The target was a bacterial S-adenosylmethionine decarboxylase proenzyme, the precursor of an enzyme of polyamine synthesis. Its binding site combined β-strands, the faces of two helices and nearby loops, and the binder was a nanobody. All structures and binding outcomes described here were computed, and none was measured.

Target sequence: MKALGRQLVVELWGCERNLNEPEEIRRALQEAVDRANATGLDIQVHTFNPHGVSGVAVIAESHISLHTWPELEYVALDVFTCGDKAIPEAAVEVFRELFRPQRVEVLEIKRGIQL

Starting nanobody: EVQLVESGGGLVQPGGSLRLSCAASGFTSDDYPATWVRQAPGKGLEWVATINDDGDNTYYVDSVKGRFTISRDNAKKSLYLQMNSLRAEDTAVYYCARYDYDDDSNPYIRLLSYYRGQGTLVTVSS

A model of the two together, with the target as the first chain:
């Protein structure tokens, strides 16, 4: 039975760079949408005091989101794509390149499973 | 044991062609999206091309569009990169990479591990 979507829940630990760089994160969100073969609708990026970034790319029928904790060298990343043509793993690779984590854990959740 | 083994690299003149192969063994999933990446001397890894699980969707970095073709043969558990019109800047070690499920007992929620082969060297030089 096919699912409506695939959600990759990603832990990036020991990140070396770019956790507090909102413009680099915005560019990476656009690149992730493109590499995952998704249709981007909007990108919002917010910075926090004294540091940290939250970002969301709204894509057709889904999203990519992340939250950074520079003080912990940690990023929480969520890549949710729908349809047979999307490749959410490609989006994850954009953030591996951006943040250079030492450890990455990936959990796949199938969403919208019809019996 | 899970393995990805690249082959087909070598020395070629500018304008030449090479075909890289990647043989997969020991994976839980046979039909998983796969990627070619490369690393030029002294540089970081660069994404080159991605192909979906059944091979009907392909995506390329702009610098190789029109010159490189990614393909796969799932019956042979193989991934390919056809490289035409090679340029000096294509000189790099080329790696194939993909994810796999750690455990396939729960089809709805699965841990994934990332695998990359040892690489194959492509040198484009007069």

Residues were numbered sequentially along each chain, not by an antibody scheme. The nanobody's CDR3 paired with the target strand running from Val106 to Lys110 and reached the helix bearing Glu89, Glu93 and Arg96, while CDR1 and CDR2 lay around target Ile87. Each design was made from and compared with the reference, the best design so far, initially the starting nanobody.

## Design 1: position 108

Binder tyrosine 108, which shared a backbone hydrogen bond with target Lys110 and rested on target Ile113, was mutated to isoleucine. The complex was predicted to be about as tight as the reference. Isoleucine kept both contacts and reached target Leu115, suggesting that the ring was dispensable. Neutral mutations such as this were not carried forward.

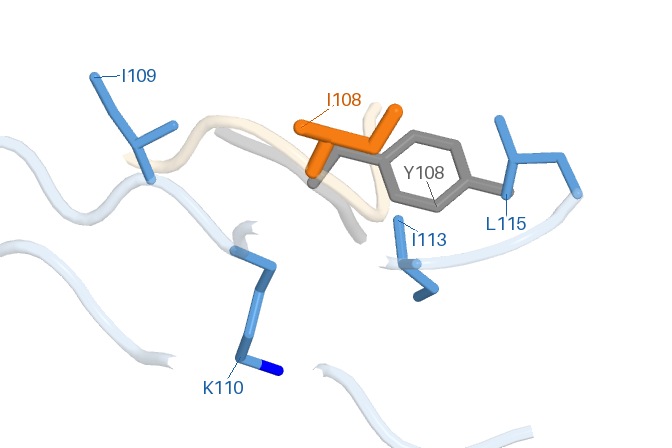
Tyrosine 108 to isoleucine, with the old side chain gray, the new one orange, and target Lys110, Ile113 and Leu115 blue. These views use one predicted model apiece and draw its polar contacts as dashes; a bond that most other predictions lack is treated as absent in the text.

## Design 2: position 109

Binder isoleucine 109, which lay against target Leu107, became phenylalanine. The model expected binding to hold. The ring met target Ile109 instead, apparently exchanging one hydrophobic contact for an equivalent one.

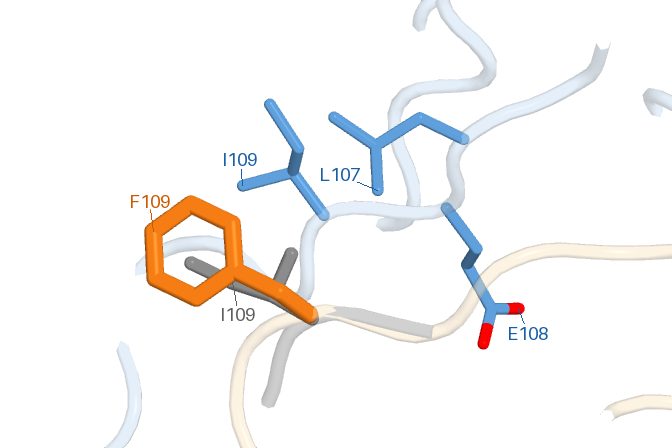
Isoleucine 109 to phenylalanine, beside target Leu107, Glu108 and Ile109.

## Design 3: positions 32 and 59

Binder tyrosine 32 was mutated to aspartate and tyrosine 59 to isoleucine. The first had hydrogen-bonded to target Arg6 and Glu89; the second had bonded to target Asn37 and touched Ile87. The pair was judged probably neutral for predicted binding. Asp32 made no lasting contact, and Ile59 leaned on target Arg35 and Asn37. New hydrogen bonds, including one from binder Tyr101 to target Arg6, may have compensated.

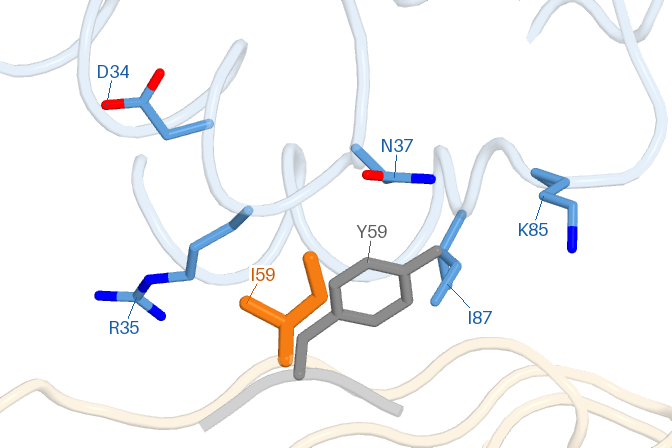
Tyrosine 59 to isoleucine, near target Arg35, Asn37 and Ile87.

## Design 4: positions 99 and 114

Binder tyrosine 99 became arginine and tyrosine 114 glutamate. Tyr99 had hydrogen-bonded to target Glu93 and Arg96, and Tyr114 had rested against the same pair. The change hurt predicted binding and was discarded. Glu114 formed a salt bridge with target Arg96 but approached Glu93, while Arg99 sat near target Arg96. Where opposite charges stood side by side, attraction to one probably brought repulsion from the other.

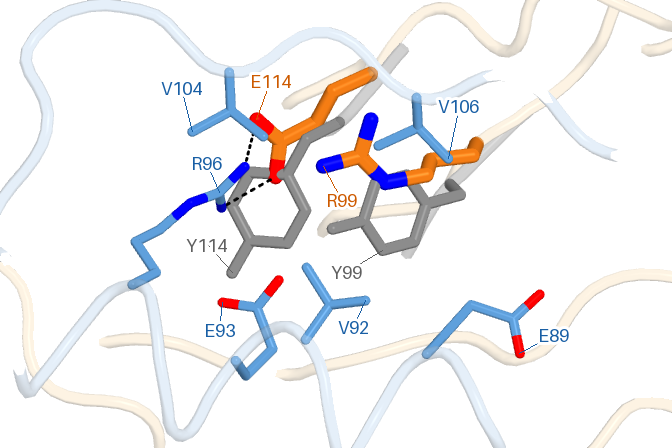
Tyrosine 99 to arginine and tyrosine 114 to glutamate, with target Glu89, Glu93 and Arg96.

## Design 5: positions 52 and 107

Binder asparagine 52, in contact with target Ile87, was mutated to tyrosine, and proline 107, which only grazed target Lys110, to tryptophan. The variant was dropped as a weaker predicted binder. Tyr52 still met target Ile87, and Trp107 reached target Met1, Lys2 and Ile113, but binder Leu111 left target Leu107. The added bulk may have disturbed the fit, although the contacts gave no clear explanation.

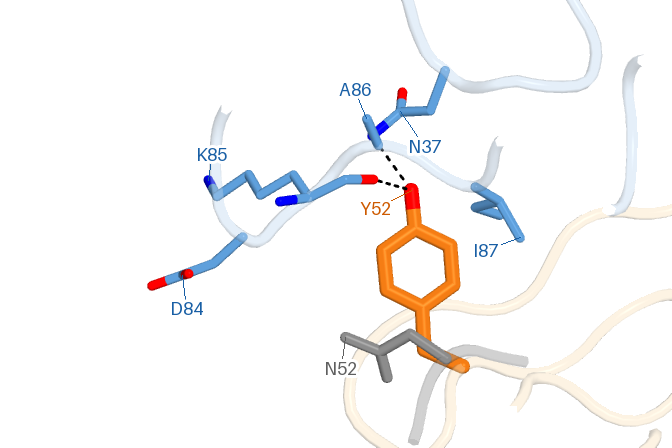
Asparagine 52 to tyrosine, near target Asn37, Lys85 and Ile87.

## Design 6: positions 101 and 109

Binder tyrosine 101, which had no stable partner, became asparagine, and isoleucine 109, next to target Leu107, became histidine. The modelled complex was about as tight as the reference, which stayed in place. Asn101 remained unengaged, and histidine shifted to target Ile109 as phenylalanine had. Binder position 109 thus seemed tolerant of different rings.

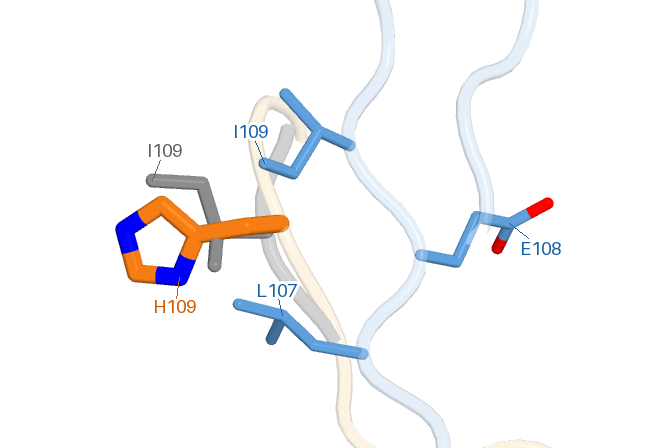
Isoleucine 109 to histidine, beside target Leu107, Glu108 and Ile109.

## Design 7: positions 32 and 114

Binder tyrosine 32, bonded to target Arg6 and Glu89, was mutated to arginine, and tyrosine 114, lying over target Glu93 and Arg96, to aspartate. The model expected binding to fall sharply, and the design was set aside. Arg32 formed salt bridges with target Glu89 and Glu108, and Asp114 with target Arg96. Each also approached a like charge, target Arg6 and Glu93 respectively. Repulsion and lost aromatic packing plausibly outweighed the new ion pairs.

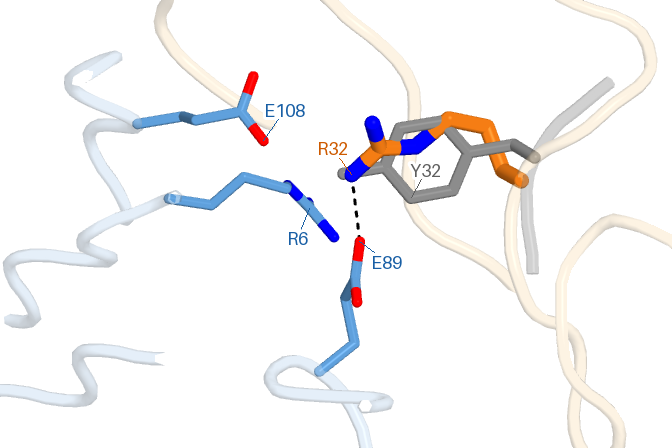
Tyrosine 32 to arginine, among target Arg6, Glu89 and Glu108.

## Design 8: positions 109 and 112

Binder isoleucine 109 and leucine 112 were both mutated to arginine. The isoleucine had touched target Leu107; the leucine had contacted target Val106 and Glu108 and shared a backbone hydrogen bond with Val106. The prediction marked this as probably a far worse binder, and it was rejected. The nanobody could not be placed reliably, so no new contacts could be read. Charged groups were presumably costly to accommodate against these hydrophobic residues.

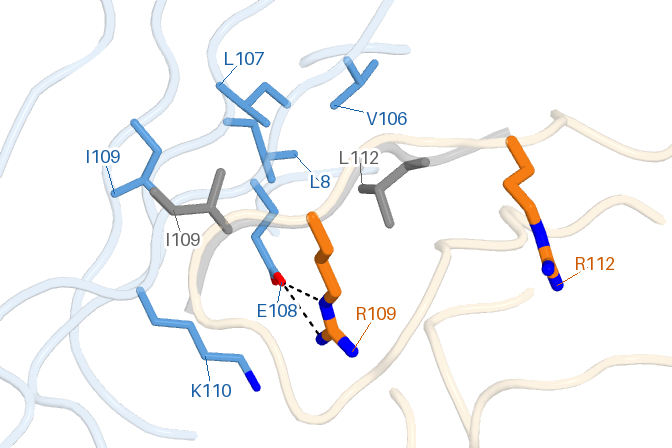
Isoleucine 109 and leucine 112 to arginine, with target Leu8, Val106 and Leu107.

## Design 9: position 52

Binder asparagine 52, beside target Ile87, became leucine. The change helped predicted binding, and this design became the reference. Leucine kept that contact and added target Lys85. A nonpolar side chain of moderate size probably suited the isoleucine and the hydrocarbon stem of the lysine.

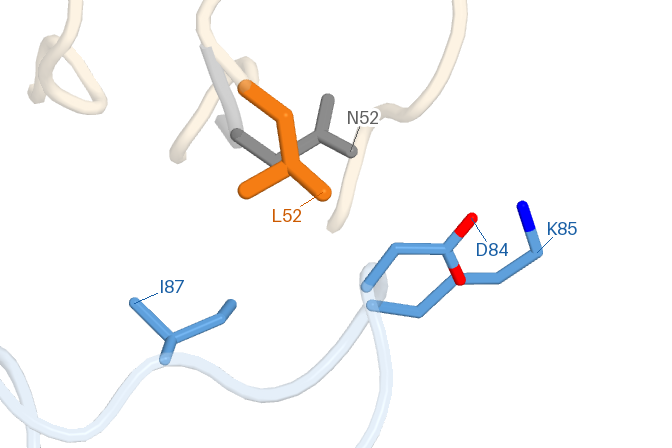
Asparagine 52 to leucine, near target Asp84, Lys85 and Ile87.

## Design 10: positions 52 and 57

Binder leucine 52, touching target Lys85 and Ile87, was returned to asparagine, and asparagine 57, touching target Lys85, was mutated to valine. The variant was predicted to bind better and was kept as the reference. Val57 lay against target Asn37 and Lys85, while Asn52 retained only target Ile87. Since valine was now the sole difference from the starting nanobody, the gain over that design belonged to it, probably through closer packing between the two target loops.

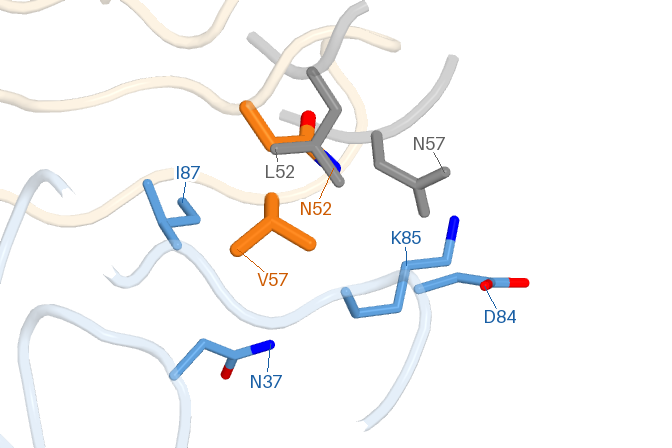
Leucine 52 to asparagine and asparagine 57 to valine, with target Asn37, Lys85 and Ile87.

## Design 11: positions 32 and 107

Binder tyrosine 32, bonded to target Arg6 and Glu89, became threonine, and proline 107, scarcely in contact with target Lys110, became glycine. The complex was predicted to be tighter than the reference and replaced it. Thr32 had no regular partner, but binder Pro33 and Tyr101 engaged target Glu89, and the Gly107 backbone hydrogen-bonded to target Lys110. Smaller residues may have let the loops settle, though neither mutation was tested alone.

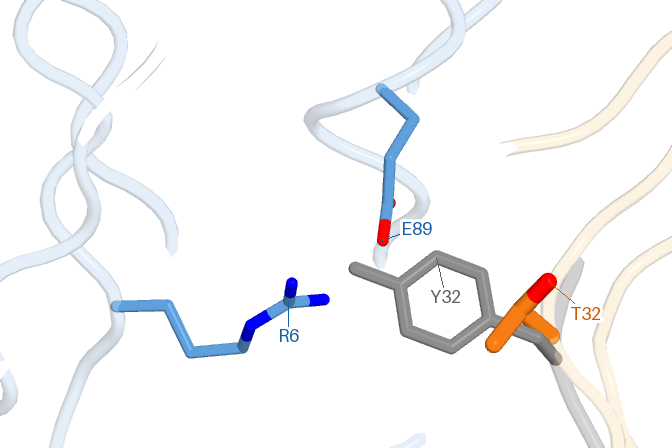
Tyrosine 32 to threonine, near target Arg6 and Glu89.

## Design 12: positions 107 and 111

Binder glycine 107, bonded to target Lys110, and leucine 111, which only brushed target Val106, were both mutated to proline. The model expected binding to fall, and the reference stood. Pro107 lacked the hydrogen bond, while Pro111 met target Leu107. Either the lost bond or a stiffer backbone in the paired strand could have been responsible.

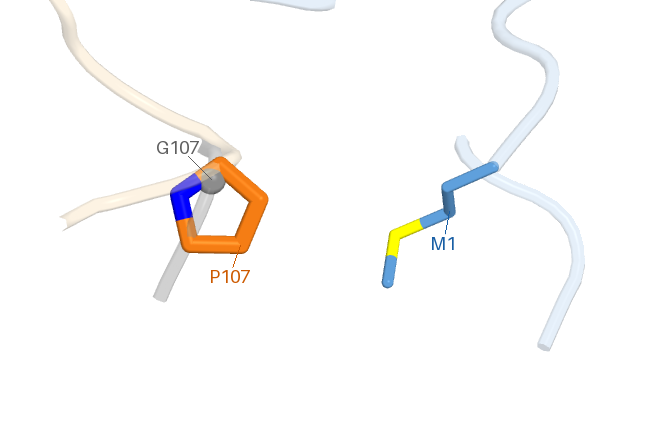
Glycine 107 to proline, near target Met1.

## Design 13: positions 112 and 114

Binder leucine 112, now nestled among target Leu8, Glu89 and Val106, became valine, and tyrosine 114, over target Glu93 and Arg96, became tryptophan. The computed verdict was probably a much worse binder, and neither mutation was kept. Val112 preserved the backbone pairing but no longer reached target Leu8 or Glu89. Trp114 touched only target Arg96, and binder Tyr99 lost its bond to target Glu93. Shape, beyond hydrophobicity, appeared to matter at one or both positions.

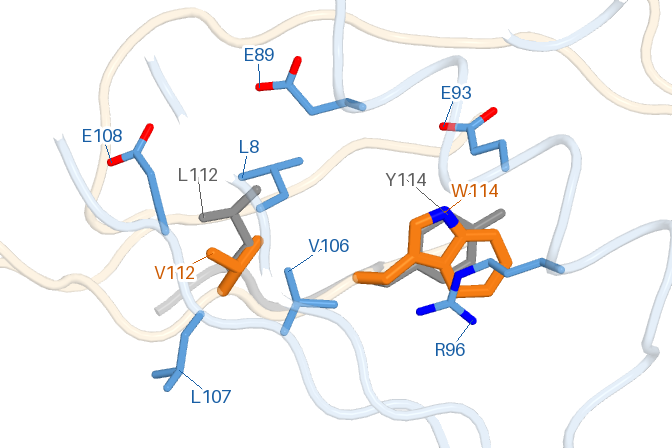
Leucine 112 to valine and tyrosine 114 to tryptophan, with target Leu8, Glu93, Arg96 and Val106.

## Design 14: positions 99 and 108

Binder tyrosine 99, bonded to target Glu93 and Arg96, was mutated to alanine, and tyrosine 108, against target Lys110 and Ile113, to leucine. The change greatly hurt predicted binding and was discarded. Ala99 lost touch with the target helix, whereas Leu108 preserved both contacts. Because isoleucine had been tolerated at binder position 108, removal of Tyr99 was the likelier cause.

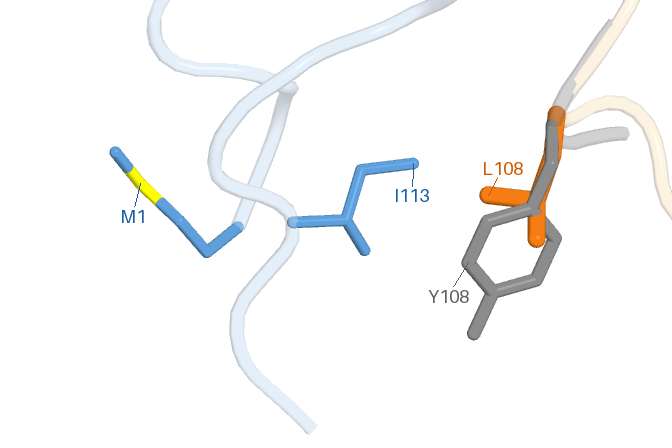
Tyrosine 108 to leucine, near target Met1 and Ile113.

## Design 15: positions 33 and 111

Binder proline 33, resting on target Ile87 and Glu89, became serine, and leucine 111, at the fringe of target Val106, became proline. The variant was dropped, with far weaker predicted binding. Ser33 hydrogen-bonded to target Glu89 but gave up the packing, Pro111 again met target Leu107, and binder Gly107 lost its bond to target Lys110. Uncovering target Ile87 may have added to any strain from Pro111.

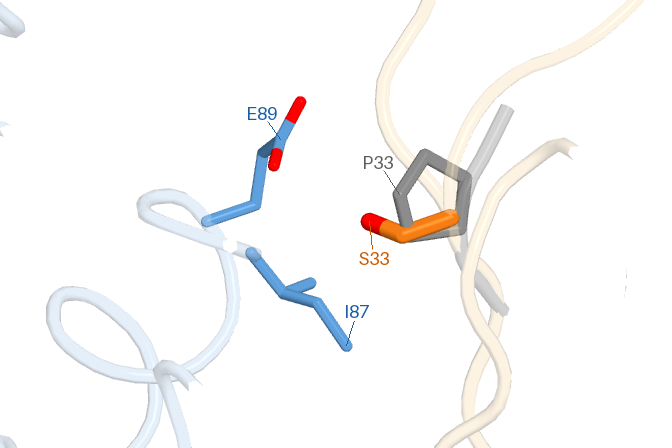
Proline 33 to serine, beside target Ile87 and Glu89.

## Design 16: positions 110 and 112

Binder arginine 110 and leucine 112 were both mutated to tyrosine. The arginine had formed a salt bridge with target Glu108, despite nearby Arg6 and Lys110, and the leucine had touched target Leu8, Glu89 and Val106. The complex was predicted to be far looser than the reference, which was retained. Backbone pairing survived and Tyr112 added hydrogen bonds to target Arg6 and Glu108, but the salt bridge disappeared, as did bonds from binder Tyr101 and Gly107. Those losses, or crowding by the rings, probably outweighed the additions.

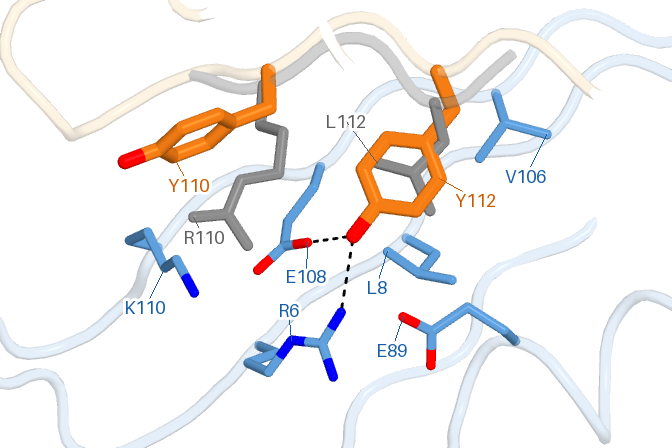
Arginine 110 and leucine 112 to tyrosine, with target Arg6, Leu8, Val106 and Glu108.

## The final design and the target's preferences

Design 11 was the best overall, with a confidently modelled interface and far better predicted binding than the starting nanobody. It carried tyrosine 32 to threonine, asparagine 57 to valine and proline 107 to glycine.

Final nanobody: EVQLVESGGGLVQPGGSLRLSCAASGFTSDDTPATWVRQAPGKGLEWVATINDDGDVTYYVDSVKGRFTISRDNAKKSLYLQMNSLRAEDTAVYYCARYDYDDDSNGYIRLLSYYRGQGTLVTVSS

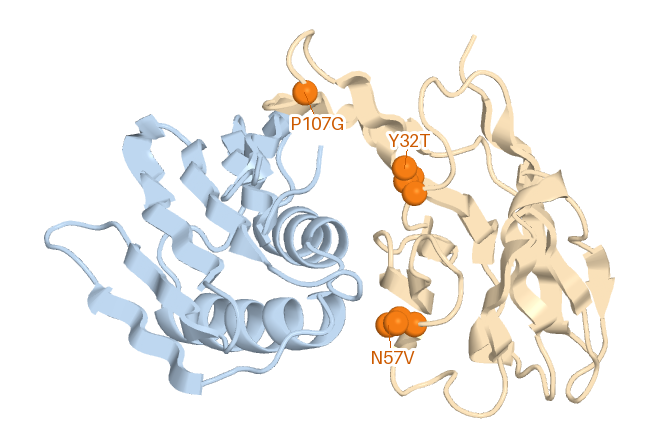
The final complex, with the target pale blue, the binder pale orange and the side chains that differ from the start as orange spheres.

The predictions favored a binder whose residues 108, 110 and 112 paired backbone to backbone with target Lys110, Glu108 and Val106. On that binder strand they preferred leucine at 112 and arginine at 110, while 108 accepted isoleucine and 109 accepted phenylalanine or histidine. Against the charged target helix they favored binder Tyr99 and Tyr114, whose neutral rings could lie over both Glu93 and Arg96. Around target Asn37, Lys85 and Ile87 they favored compact nonpolar residues such as binder Pro33 and Val57, with binder Asp54 and Asp56 pairing with the lysine. Small residues at binder positions 32 and 107 were favored in combination.

The predictions disfavored designs with charges at binder positions 99, 112 or 114, proline at 111, or altered side-chain size at 99, 112 or 114, though each of these lessons came from paired mutations. New salt bridges and hydrogen bonds did not rescue designs that disturbed this core.